The starting antibody covered a patch of its target, an Lrp/AsnC ligand binding domain-containing protein from the Terrabacteria group, where a helix ran through a short loop into an exposed β-strand edge. All structures and changes in binding described here were predicted, not measured.

Target sequence: MISAVILIEAEPSAIADLAERIVEIDRVSEVYSVTGEFDLVVMVRVNKHEDLADVVTGSIARLDGIRRTHSMVAFRSYRDADFAWDFD

Starting antibody Fv: VH: QVQLVQSGAEVKKPGASVKVSCKASGYTFGNYEINWVRQATGQGLEWMGGMIFDSGDTGYAQKFQGRVTMTTNTAISTAYMELSSLRSEDTAVYYCVRIKVVNVSGAPLFFIRPWGQGTLVTVSS VL: QSVLTQPPSASGTPGQRVTISCSGSSSLGEGFEVSWYQQLPGTAPKLLIYSNNRRKSGVPDRFSGSKSGTSASLAIGGLQSEDEADYYCAANIGEYSAALVFGGGTRLTVL

A model of the two together, with the target as the first chain:
Amino acid sequence: MISAVILIEAEPSAIADLAERIVEIDRVSEVYSVTGEFDLVVMVRVNKHEDLADVVTGSIARLDGIRRTHSMVAFRSYRDADFAWDFD
Amino acid sequence: QVQLVQSGAEVKKPGASVKVSCKASGYTFGNYEINWVRQATGQGLEWMGGMIFDSGDTGYAQKFQGRVTMTTNTAISTAYMELSSLRSEDTAVYYCVRIKVVNVSGAPLFFIRPWGQGTLVTVSS
Amino acid sequence: QSVLTQPPSASGTPGQRVTISCSGSSSLGEGFEVSWYQQLPGTAPKLLIYSNNRRKSGVPDRFSGSKSGTSASLAIGGLQSEDEADYYCAANIGEYSAALVFGGGTRLTVL
Repeated sequence: MISAVILIEAEPSAIADLAERIVEIDRVSEVYSVTGEFDLVVMVRVNKHEDLADVVTGSIARLDGIRRTHSMVAFRSYRDADFAWDFD
Repeated sequence: QVQLVQSGAEVKKPGASVKVSCKASGYTFGNYEINWVRQATGQGLEWMGGMIFDSGDTGYAQKFQGRVTMTTNTAISTAYMELSSLRSEDTAVYYCVRIKVVNVSGAPLFFIRPWGQGTLVTVSS
Repeated sequence: QSVLTQPPSASGTPGQRVTISCSGSSSLGEGFEVSWYQQLPGTAPKLLIYSNNRRKSGVPDRFSGSKSGTSASLAIGGLQSEDEADYYCAANIGEYSAALVFGGGTRLTVL
């Protein structure tokens, strides 16, 4: 299981629509609307690295209103029991 | 595209068992729960239970405890529901459904899709 | 076991707005999220609305959902003959895995 964090900078008017479309993408496990340089933080879990590319380039990058994305593949995940369902 | 394709209709006698299959395609089978829902003719939808992928544990609705068994064969991306000690009131269409869970700012969001096409099980003398 | 209660039927004429209610029992509290499904005759249910008021991709915007307290509602504006179907609300009462409850369903007739 490979986890990745996808940071998305978006047109301000598109953030809500993007979040709604991103939650429907298979392999997306968490979506956060955030402040700062990026607008959305998206957590993705896949079995293979090529599946990550399919999510980022095949699904996320095709959505309207994205200015840029920044993908970070996790080396390790740390889990609190209270958030166990976040990391199936 | 994500699809769930179920086995064909079955006719059974009271007291028998039925095993319905649900073959998944278009996603990695082991990453999502499969649940089972049935619908008697002219009636509403009734959740039967599902399998928890992380542990392989099952959660069955109390009404079906002791009569239902849900299993998977991950090698062929197939889920199974077996219902034993059949009665006439078990006549229904049986659906498999995929459950997706996504955390949105700390709150879980559940998608119950896609649904299989349904399997008619008829229990008659 | 009416944890979610729906009217058994509803009706309207083409172009009208129809609402279908879904009332949760007090045992659910107010924090549960509702989804809505359309079932055309002879077919499997299809997701319309999730998270109380979010339309699934591809669902016409004349379908909308809302929730206040333990009461939820599906609204269908600009009613069309193809909207004649059974409509179900649903909620998940499980914590880490699904434990689903469905409303009894509402048969919508387009007159």

Binder residues carry H: for the heavy chain or L: for the light chain, and target residues have no prefix. Numbering runs sequentially along each chain.

At the outset, the binder's CDR-H3 loop lay over V23 and paired backbone to backbone with S29 and V31. H:R98 formed a salt bridge with D26, while the light chain met the helix at E20 and E24. Each trial was compared with the working design, the best found up to that point.

## Trial 1: CDR-H1 and CDR-L3

Per the model, H:G30P with L:A98L probably left recognition of the target intact. Neither original residue touched the target consistently, and the variant could not be placed reliably, so contacts offered no explanation. Neither change was kept.

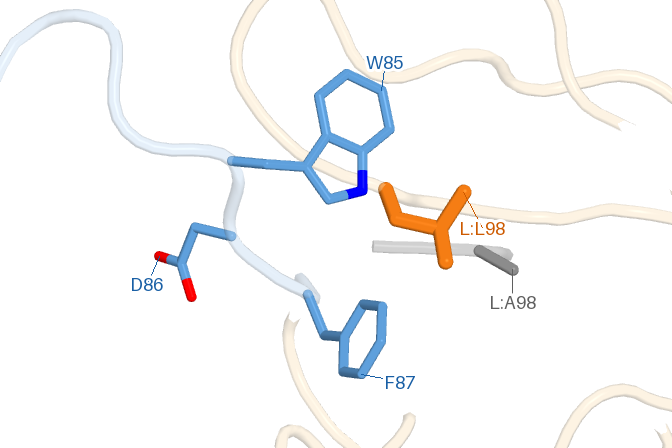
L:A98L near W85, D86 and F87, with the old side chain gray, the new one orange and target residues blue. Throughout, dashed lines are the polar contacts of just the one model drawn; only those that persist from model to model count as bonds in the text.

## Trial 2: CDR-H3, CDR-L2 and CDR-L3

For the binder carrying H:N103H, H:I112L, L:K56L and L:Y96R, predicted association was favored over the working design. All four were kept.

H:H103 stopped packing on E30 but retained the strand pairing, which uses only backbone atoms. L:L56 packed against E24, which the lysine had merely grazed, and nearby L:S57 gained a hydrogen bond to R21. Neither H:L112 nor L:R96 made steady contact. Leucine against the hydrocarbon stem of E24 may have helped, but the changes were not separated.

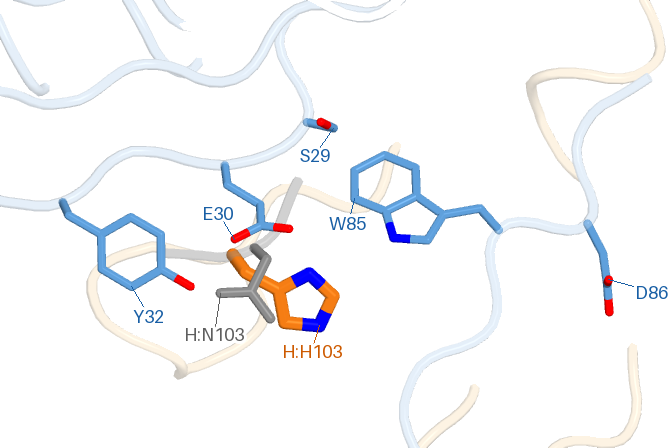
H:N103H with target residues S29, E30 and Y32.

## Trial 3: CDR-H1

With H:T28I alone, predicted affinity increased relative to the working design, and the change was kept. Threonine had packed on N47 and hydrogen-bonded to it. Isoleucine gave up that bond but packed on both V46 and N47. The added nonpolar contact probably outweighed a bond that water could replace.

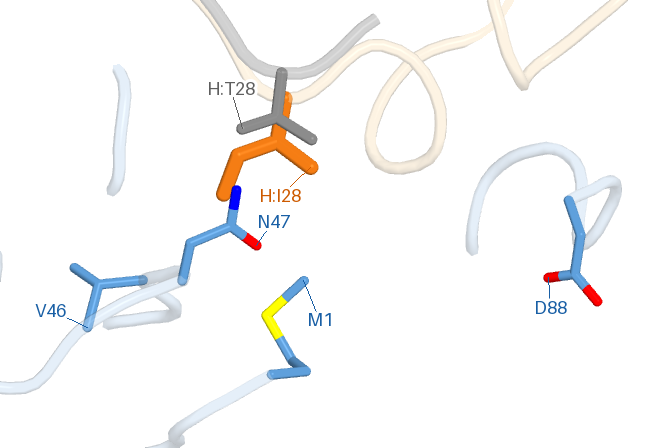
H:T28I with target residues M1, V46 and N47.

## Trial 4: CDR-H3 and CDR-L2

Next to the working design, the variant with H:S105N and L:R54I was predicted to bind better. Both were carried forward.

H:S105 had only brushed Y32 in the working design. As the binder shifted, H:N105 paired with the V31 backbone and hydrogen-bonded to the backbone of S33. L:I54 still packed on E20 but lacked arginine's salt bridge. Fuller bonding along the strand was a plausible source of the gain, and the salt bridge was apparently expendable.

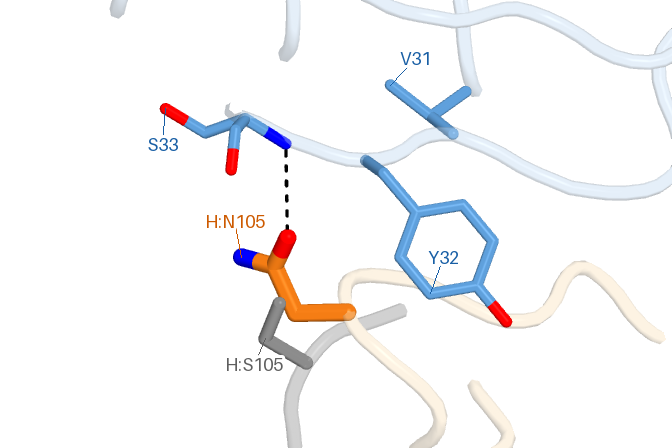
H:S105N with target residues V31, Y32 and S33.

## Trial 5: CDR-H2, CDR-H3 and CDR-L3

With H:I52D, H:H103R and L:A98L, the variant's predicted affinity increased, and it became the working design. H:R103 preserved the strand pairing and restored packing on E30. A long, positive side chain could suit that acidic neighbor, although no salt bridge appeared. The other two positions had no stable contact before or after, and credit could not be assigned.

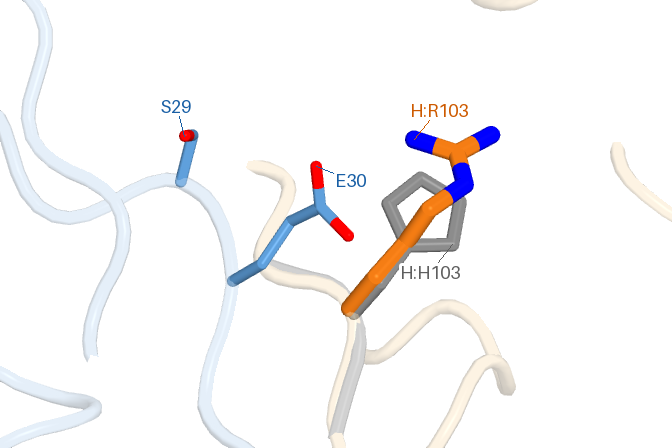
H:H103R with target residues S29 and E30.

## Trial 6: CDR-H1 and CDR-H2

Per the model, H:N31D with H:D57E probably left recognition about the same. H:D31 replaced faint contacts at M1 and N47 with a salt bridge to R27, while H:57 stayed clear of the target. Salt bridges at an interface's edge often barely repay the cost of shedding water, which may have applied here. Both changes were dropped.

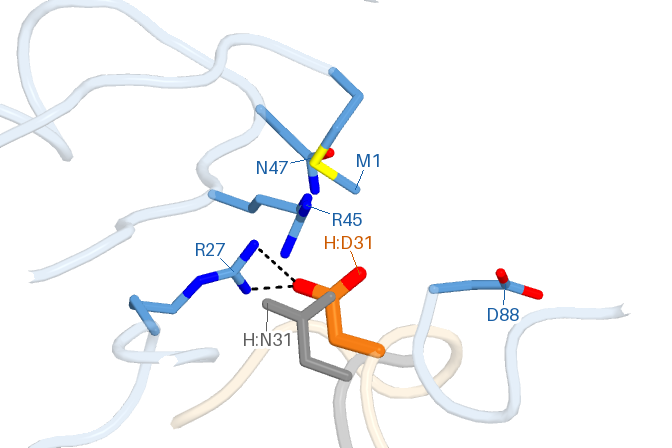
H:N31D with target residues M1, R27, R45 and N47.

## Trial 7: CDR-H3

For the binder carrying H:V104L, modelled association was favored over the working design, and leucine stayed. Valine had scarcely reached V23 and V31. Leucine packed on both, probably filling a hydrophobic gap between helix and strand.

The binder also shifted, bringing H:E33 and H:D52 against W85 in the target's C-terminal tail. Some of the benefit may have arisen there.

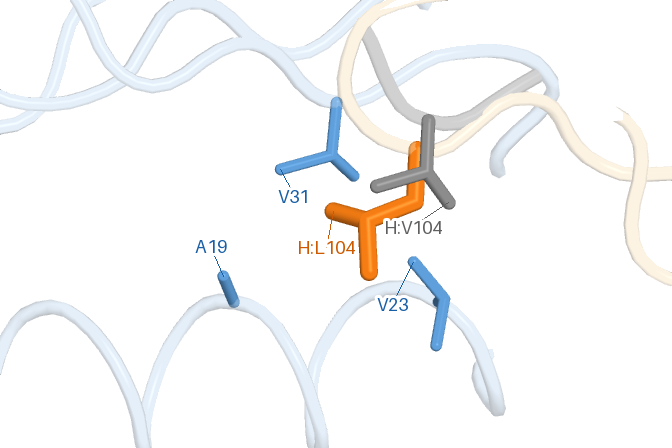
H:V104L with target residues A19, V23 and V31.

## Trial 8: CDR-H3 and CDR-L2

With H:V102W, H:F111L and L:I54T, predicted affinity fell far below the working design's, and the variant was discarded. H:V102 had packed on V23, V28 and S29, H:F111 on V23 and E24, and L:I54 on E20. No reliable binding arrangement emerged. Tryptophan may have crowded a snug site, or the smaller replacements may have covered the helix poorly.

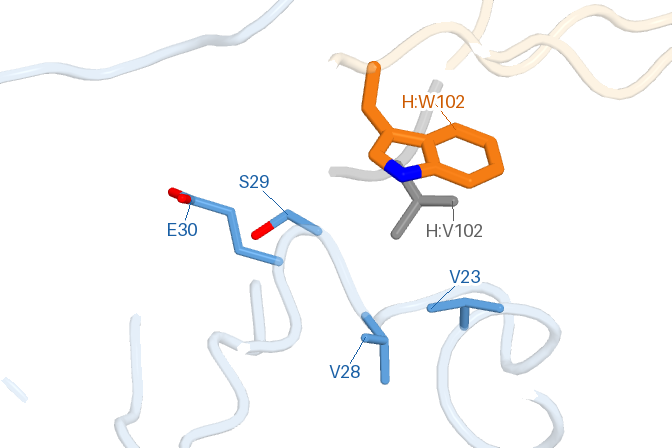
H:V102W laid onto the earlier design's pose, with V23, V28, S29 and E30.

## Trial 9: CDR-H1

Next to the working design, the H:G30P variant was expected to bind about equally well. Glycine had grazed F83, and proline made no lasting contact. Around W85, H:V101 gained packing while H:E33 lost its hydrogen bond and H:D52 and L:S97 lost their packing. Proline restricts the backbone, but that brought no net benefit, and glycine remained.

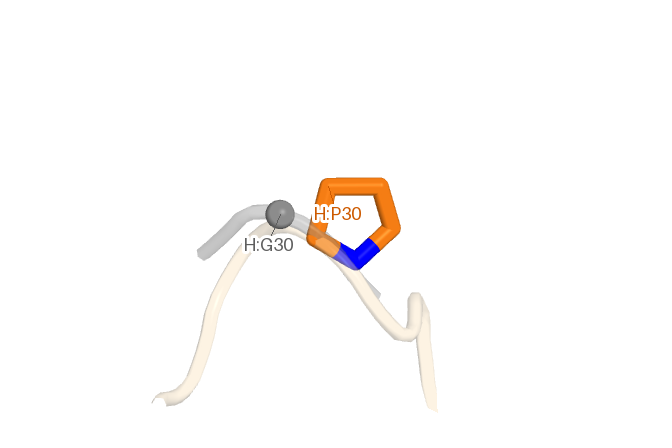
H:G30P, with no target residue close enough to be drawn.

## Trial 10: CDR-H1

The H:E33Y variant's predicted affinity was maintained. Glutamate had packed on W85 and hydrogen-bonded to it. Tyrosine lost the bond but packed on both W85 and F87. The binder shifted, however, and H:I28 lost its packing on N47, H:D52 on W85 and H:F110 on F87. Gains and losses may have cancelled, and the change was not kept.

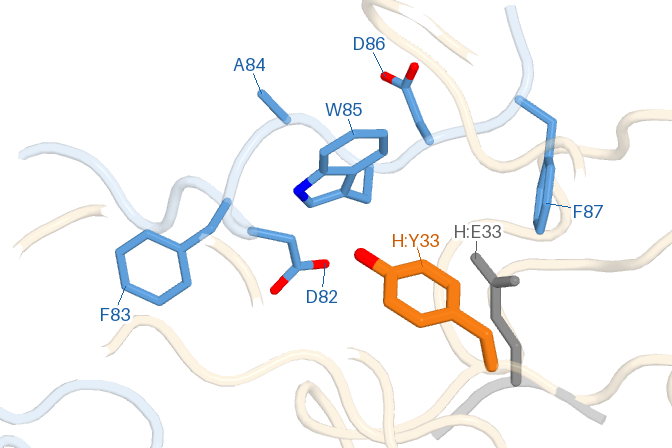
H:E33Y with target residues F83, A84, W85 and F87.

## Trial 11: CDR-H2 and CDR-H3

Per the model, H:D52Y, H:K100D, H:V101I and H:F111V together probably impaired recognition severely. The variant had no dependable placement and was set aside.

H:K100 had hydrogen-bonded to the backbone of V23 and I25. Aspartate cannot donate such bonds and would put negative charge near E24 and D26, making it a reasonable suspect. The other changes also disturbed packing sites, though: H:D52 on W85, H:V101 on A84, and H:F111 on V23 and E24.

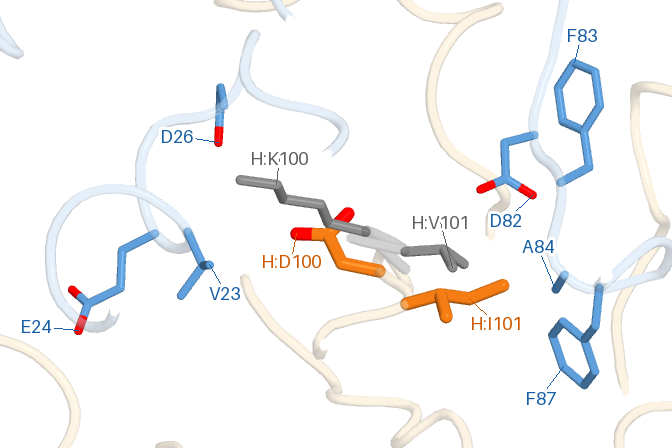
H:K100D and H:V101I laid onto the earlier design's pose, with V23, E24, D26 and A84.

## Trial 12: CDR-H1 and CDR-H3

For the binder carrying H:I28V, H:N31Q and H:L104F, predicted association was disfavored relative to the working design, so none was kept. The shorter H:V28 largely lost its packing on N47, and H:Q31 only traded faint contacts at M1 and N47 for others at R27 and R45. H:F104 reached A19 as well as V23 and V31. Either its rigid ring fitted less comfortably than leucine, or the other changes outweighed its extra reach.

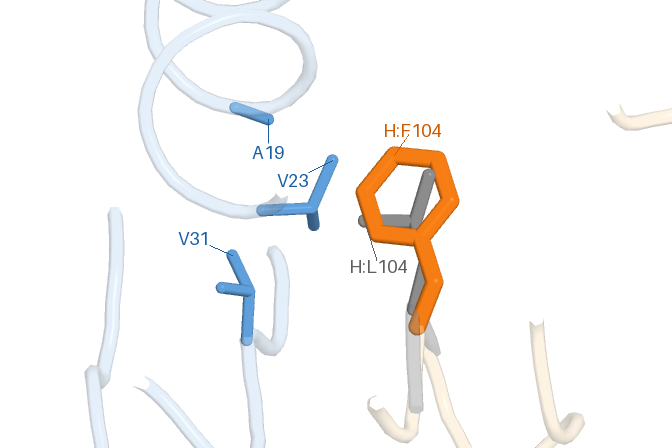
H:L104F with target residues A19, V23 and V31.

## Trial 13: CDR-H1, CDR-H2, CDR-L2 and CDR-L3

With H:Y32T, H:D54T, L:I54N and L:R96F, computed affinity dropped sharply relative to the working design, and all were discarded. H:D54 had packed on F83 and L:I54 on E20. H:Y32 had lightly touched D26 and R27, and L:R96 the tail from W85 to D88. Losing nonpolar contact at E20 or positive charge near the acidic tail could have mattered, but without a trustworthy structure the cause stayed unresolved.

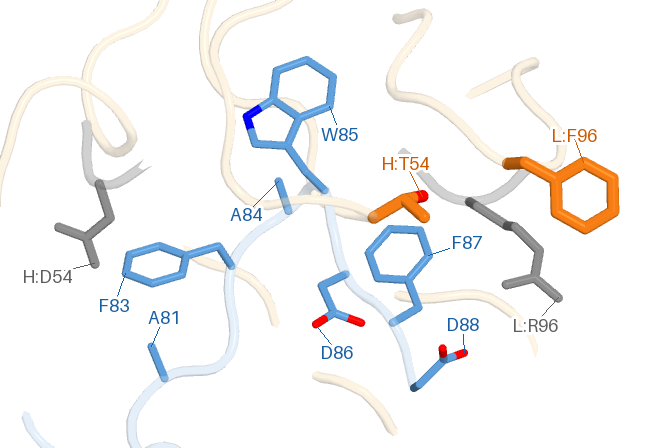
L:R96F and H:D54T laid onto the earlier design's pose, with F83, W85, D86, F87 and D88.

## Trial 14: CDR-H2, CDR-L2 and CDR-L3

Next to the working design, the variant with H:G50R, H:D52N, L:L56S and L:S97D was predicted to bind worse. It was not carried forward.

H:G50, H:D52 and L:S97 had all touched W85, and none of their replacements did so steadily. L:S56 only skimmed R21 and E24, whereas leucine had packed on E24, and L:S57 lost its hydrogen bonds to both. Loosening at the tail and helix probably outweighed the new contacts formed elsewhere.

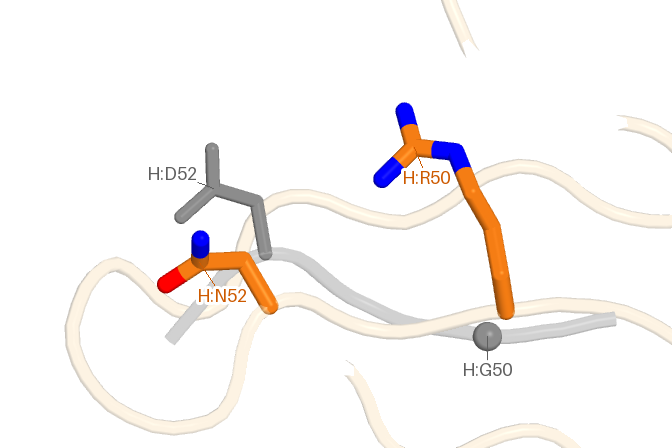
H:D52N and H:G50R, with the old binder laid onto the new pose and no target residue close enough to be drawn.

## Trial 15: CDR-H1 and CDR-H3

With H:E33Y and H:V102P, the variant's predicted affinity increased, and both were kept. H:Y33 packed on W85 and F87 and now hydrogen-bonded to the W85 backbone. H:P102 retained valine's packing on V23 and S29, though not V28. In the shifted complex, H:F29 packed on N47 in place of H:I28, and H:K100 exchanged its backbone partner V23 for D26.

H:E33Y alone had made no clear difference, so the gain appeared to need proline, alone or in combination. Proline may have stiffened the loop just before its paired segment.

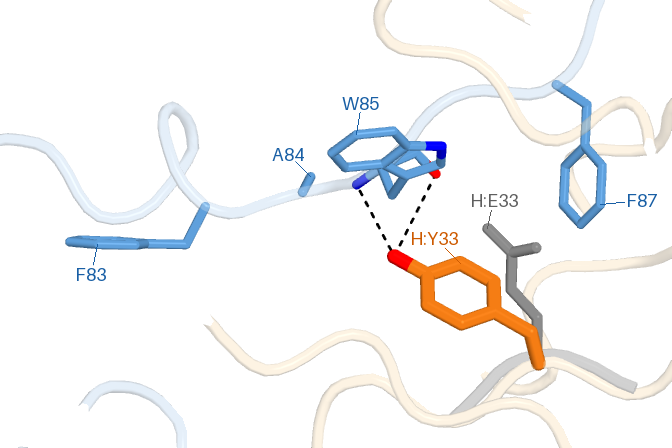
H:E33Y with target residues F83, A84, W85 and F87.

## Trial 16: CDR-H1

Per the model, H:F29R probably impaired recognition greatly, and it was dropped. Phenylalanine had packed on M1 and N47, while the arginine variant could not be positioned with confidence. This antibody position commonly supports CDR-H1 with a hydrophobic side chain. Arginine may have unsettled the loop or been repelled by nearby R27 and R45.

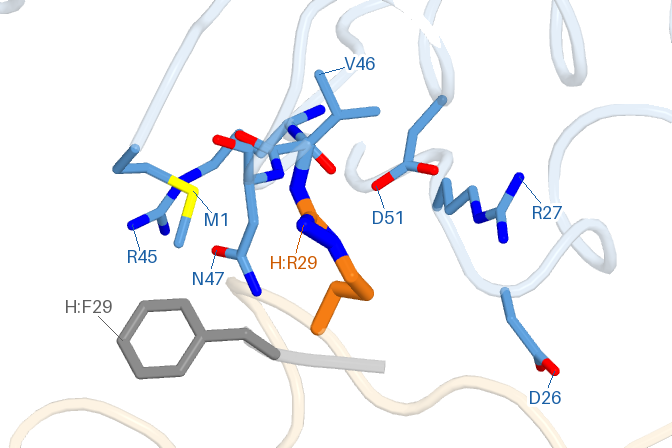
H:F29R with target residues M1, R27, R45 and N47.

## Trial 17: CDR-H1

For the binder carrying H:F29W, predicted association was on par with the working design. Tryptophan lost the packing on M1 and N47, and L:Y50 lost its bond to the E20 backbone. Phenylalanine's target contacts therefore seemed dispensable, suggesting that arginine's problem had been its charge or lack of an aromatic ring. Phenylalanine stayed.

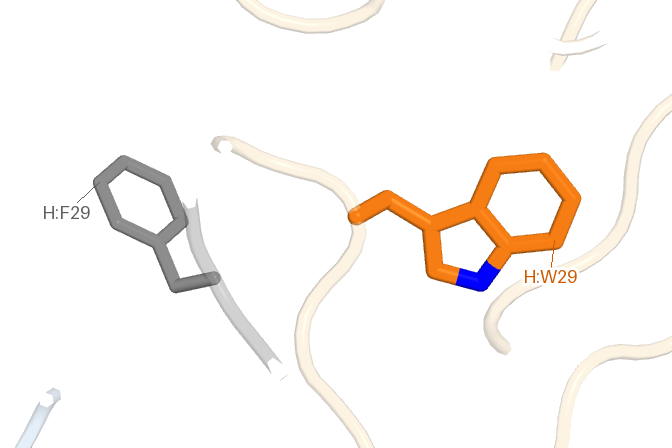
H:F29W, with the old binder laid onto the new pose and no target residue close enough to be drawn.

## Trial 18: CDR-H1, CDR-H2 and CDR-H3

With H:N31E, H:G50N, H:P102T and H:F110H, predicted affinity roughly matched the working design's, and none was kept. H:T102 packed on V23, V28 and S29, so proline was not the only workable residue. H:E31 remained marginal beside R45, while H:N50 and H:H110 lost contact with F87 and W85, respectively. The binder shifted, and new contacts at N47, V28 and V23 may have offset a looser hold on the tail.

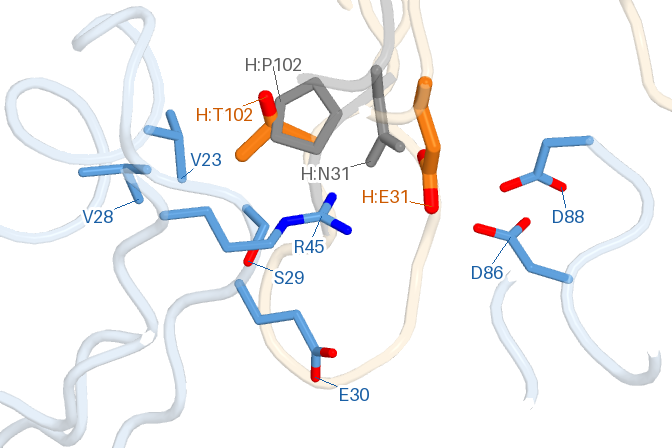
H:P102T and H:N31E with target residues V23, V28, S29, E30 and R45.

## The resulting design

The best design overall came from trial 15. It was predicted to bind far better than the starting antibody, and its interface was modelled with confidence.

Final antibody Fv: VH: QVQLVQSGAEVKKPGASVKVSCKASGYIFGNYYINWVRQATGQGLEWMGGMDFDSGDTGYAQKFQGRVTMTTNTAISTAYMELSSLRSEDTAVYYCVRIKVPRLNGAPLFFLRPWGQGTLVTVSS VL: QSVLTQPPSASGTPGQRVTISCSGSSSLGEGFEVSWYQQLPGTAPKLLIYSNNIRLSGVPDRFSGSKSGTSASLAIGGLQSEDEADYYCAANIGERSLALVFGGGTRLTVL

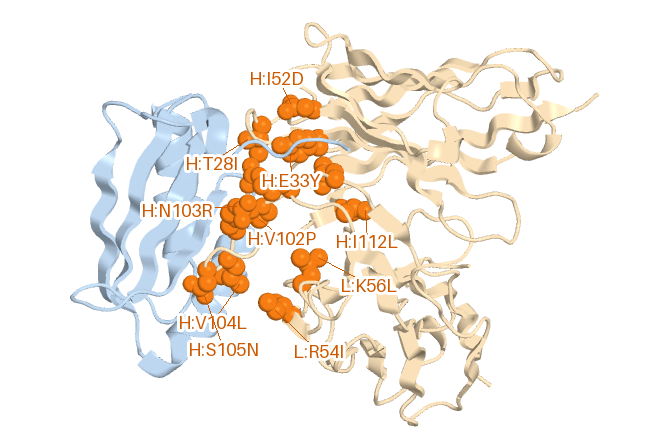
The whole final complex, with the target pale blue, the binder pale orange and side chains that differ from the start as orange spheres.

Along the target's strand, the predictions favored backbone pairing of H:R103 and H:N105 with S29 and V31, plus a bond from H:N105 to S33. Over the hydrophobic patch of A19, V23 and V31, they favored a compact residue at H:102 and leucine at H:104, with H:L109 and H:F111 covering V23.

The acidic stretch around E24 and D26 suited positive side chains: H:R98 for a salt bridge, and H:K100 and H:R113 for bonds to the backbone. The helix also accepted nonpolar packing from L:I54 and L:L56, alongside hydrogen bonds from L:Y50 and L:S57. The tail's W85 and F87 suited aromatic and aliphatic partners, notably H:Y33, H:F110 and L:L98.

The clearest thing to avoid was arginine at H:29, where either aromatic residue tried was acceptable. Less certainly, because they came with other changes, the predictions disfavored large rings at H:102 and H:104, an acid at H:100, smaller residues at H:111, and small polar replacements for L:I54 and L:L56.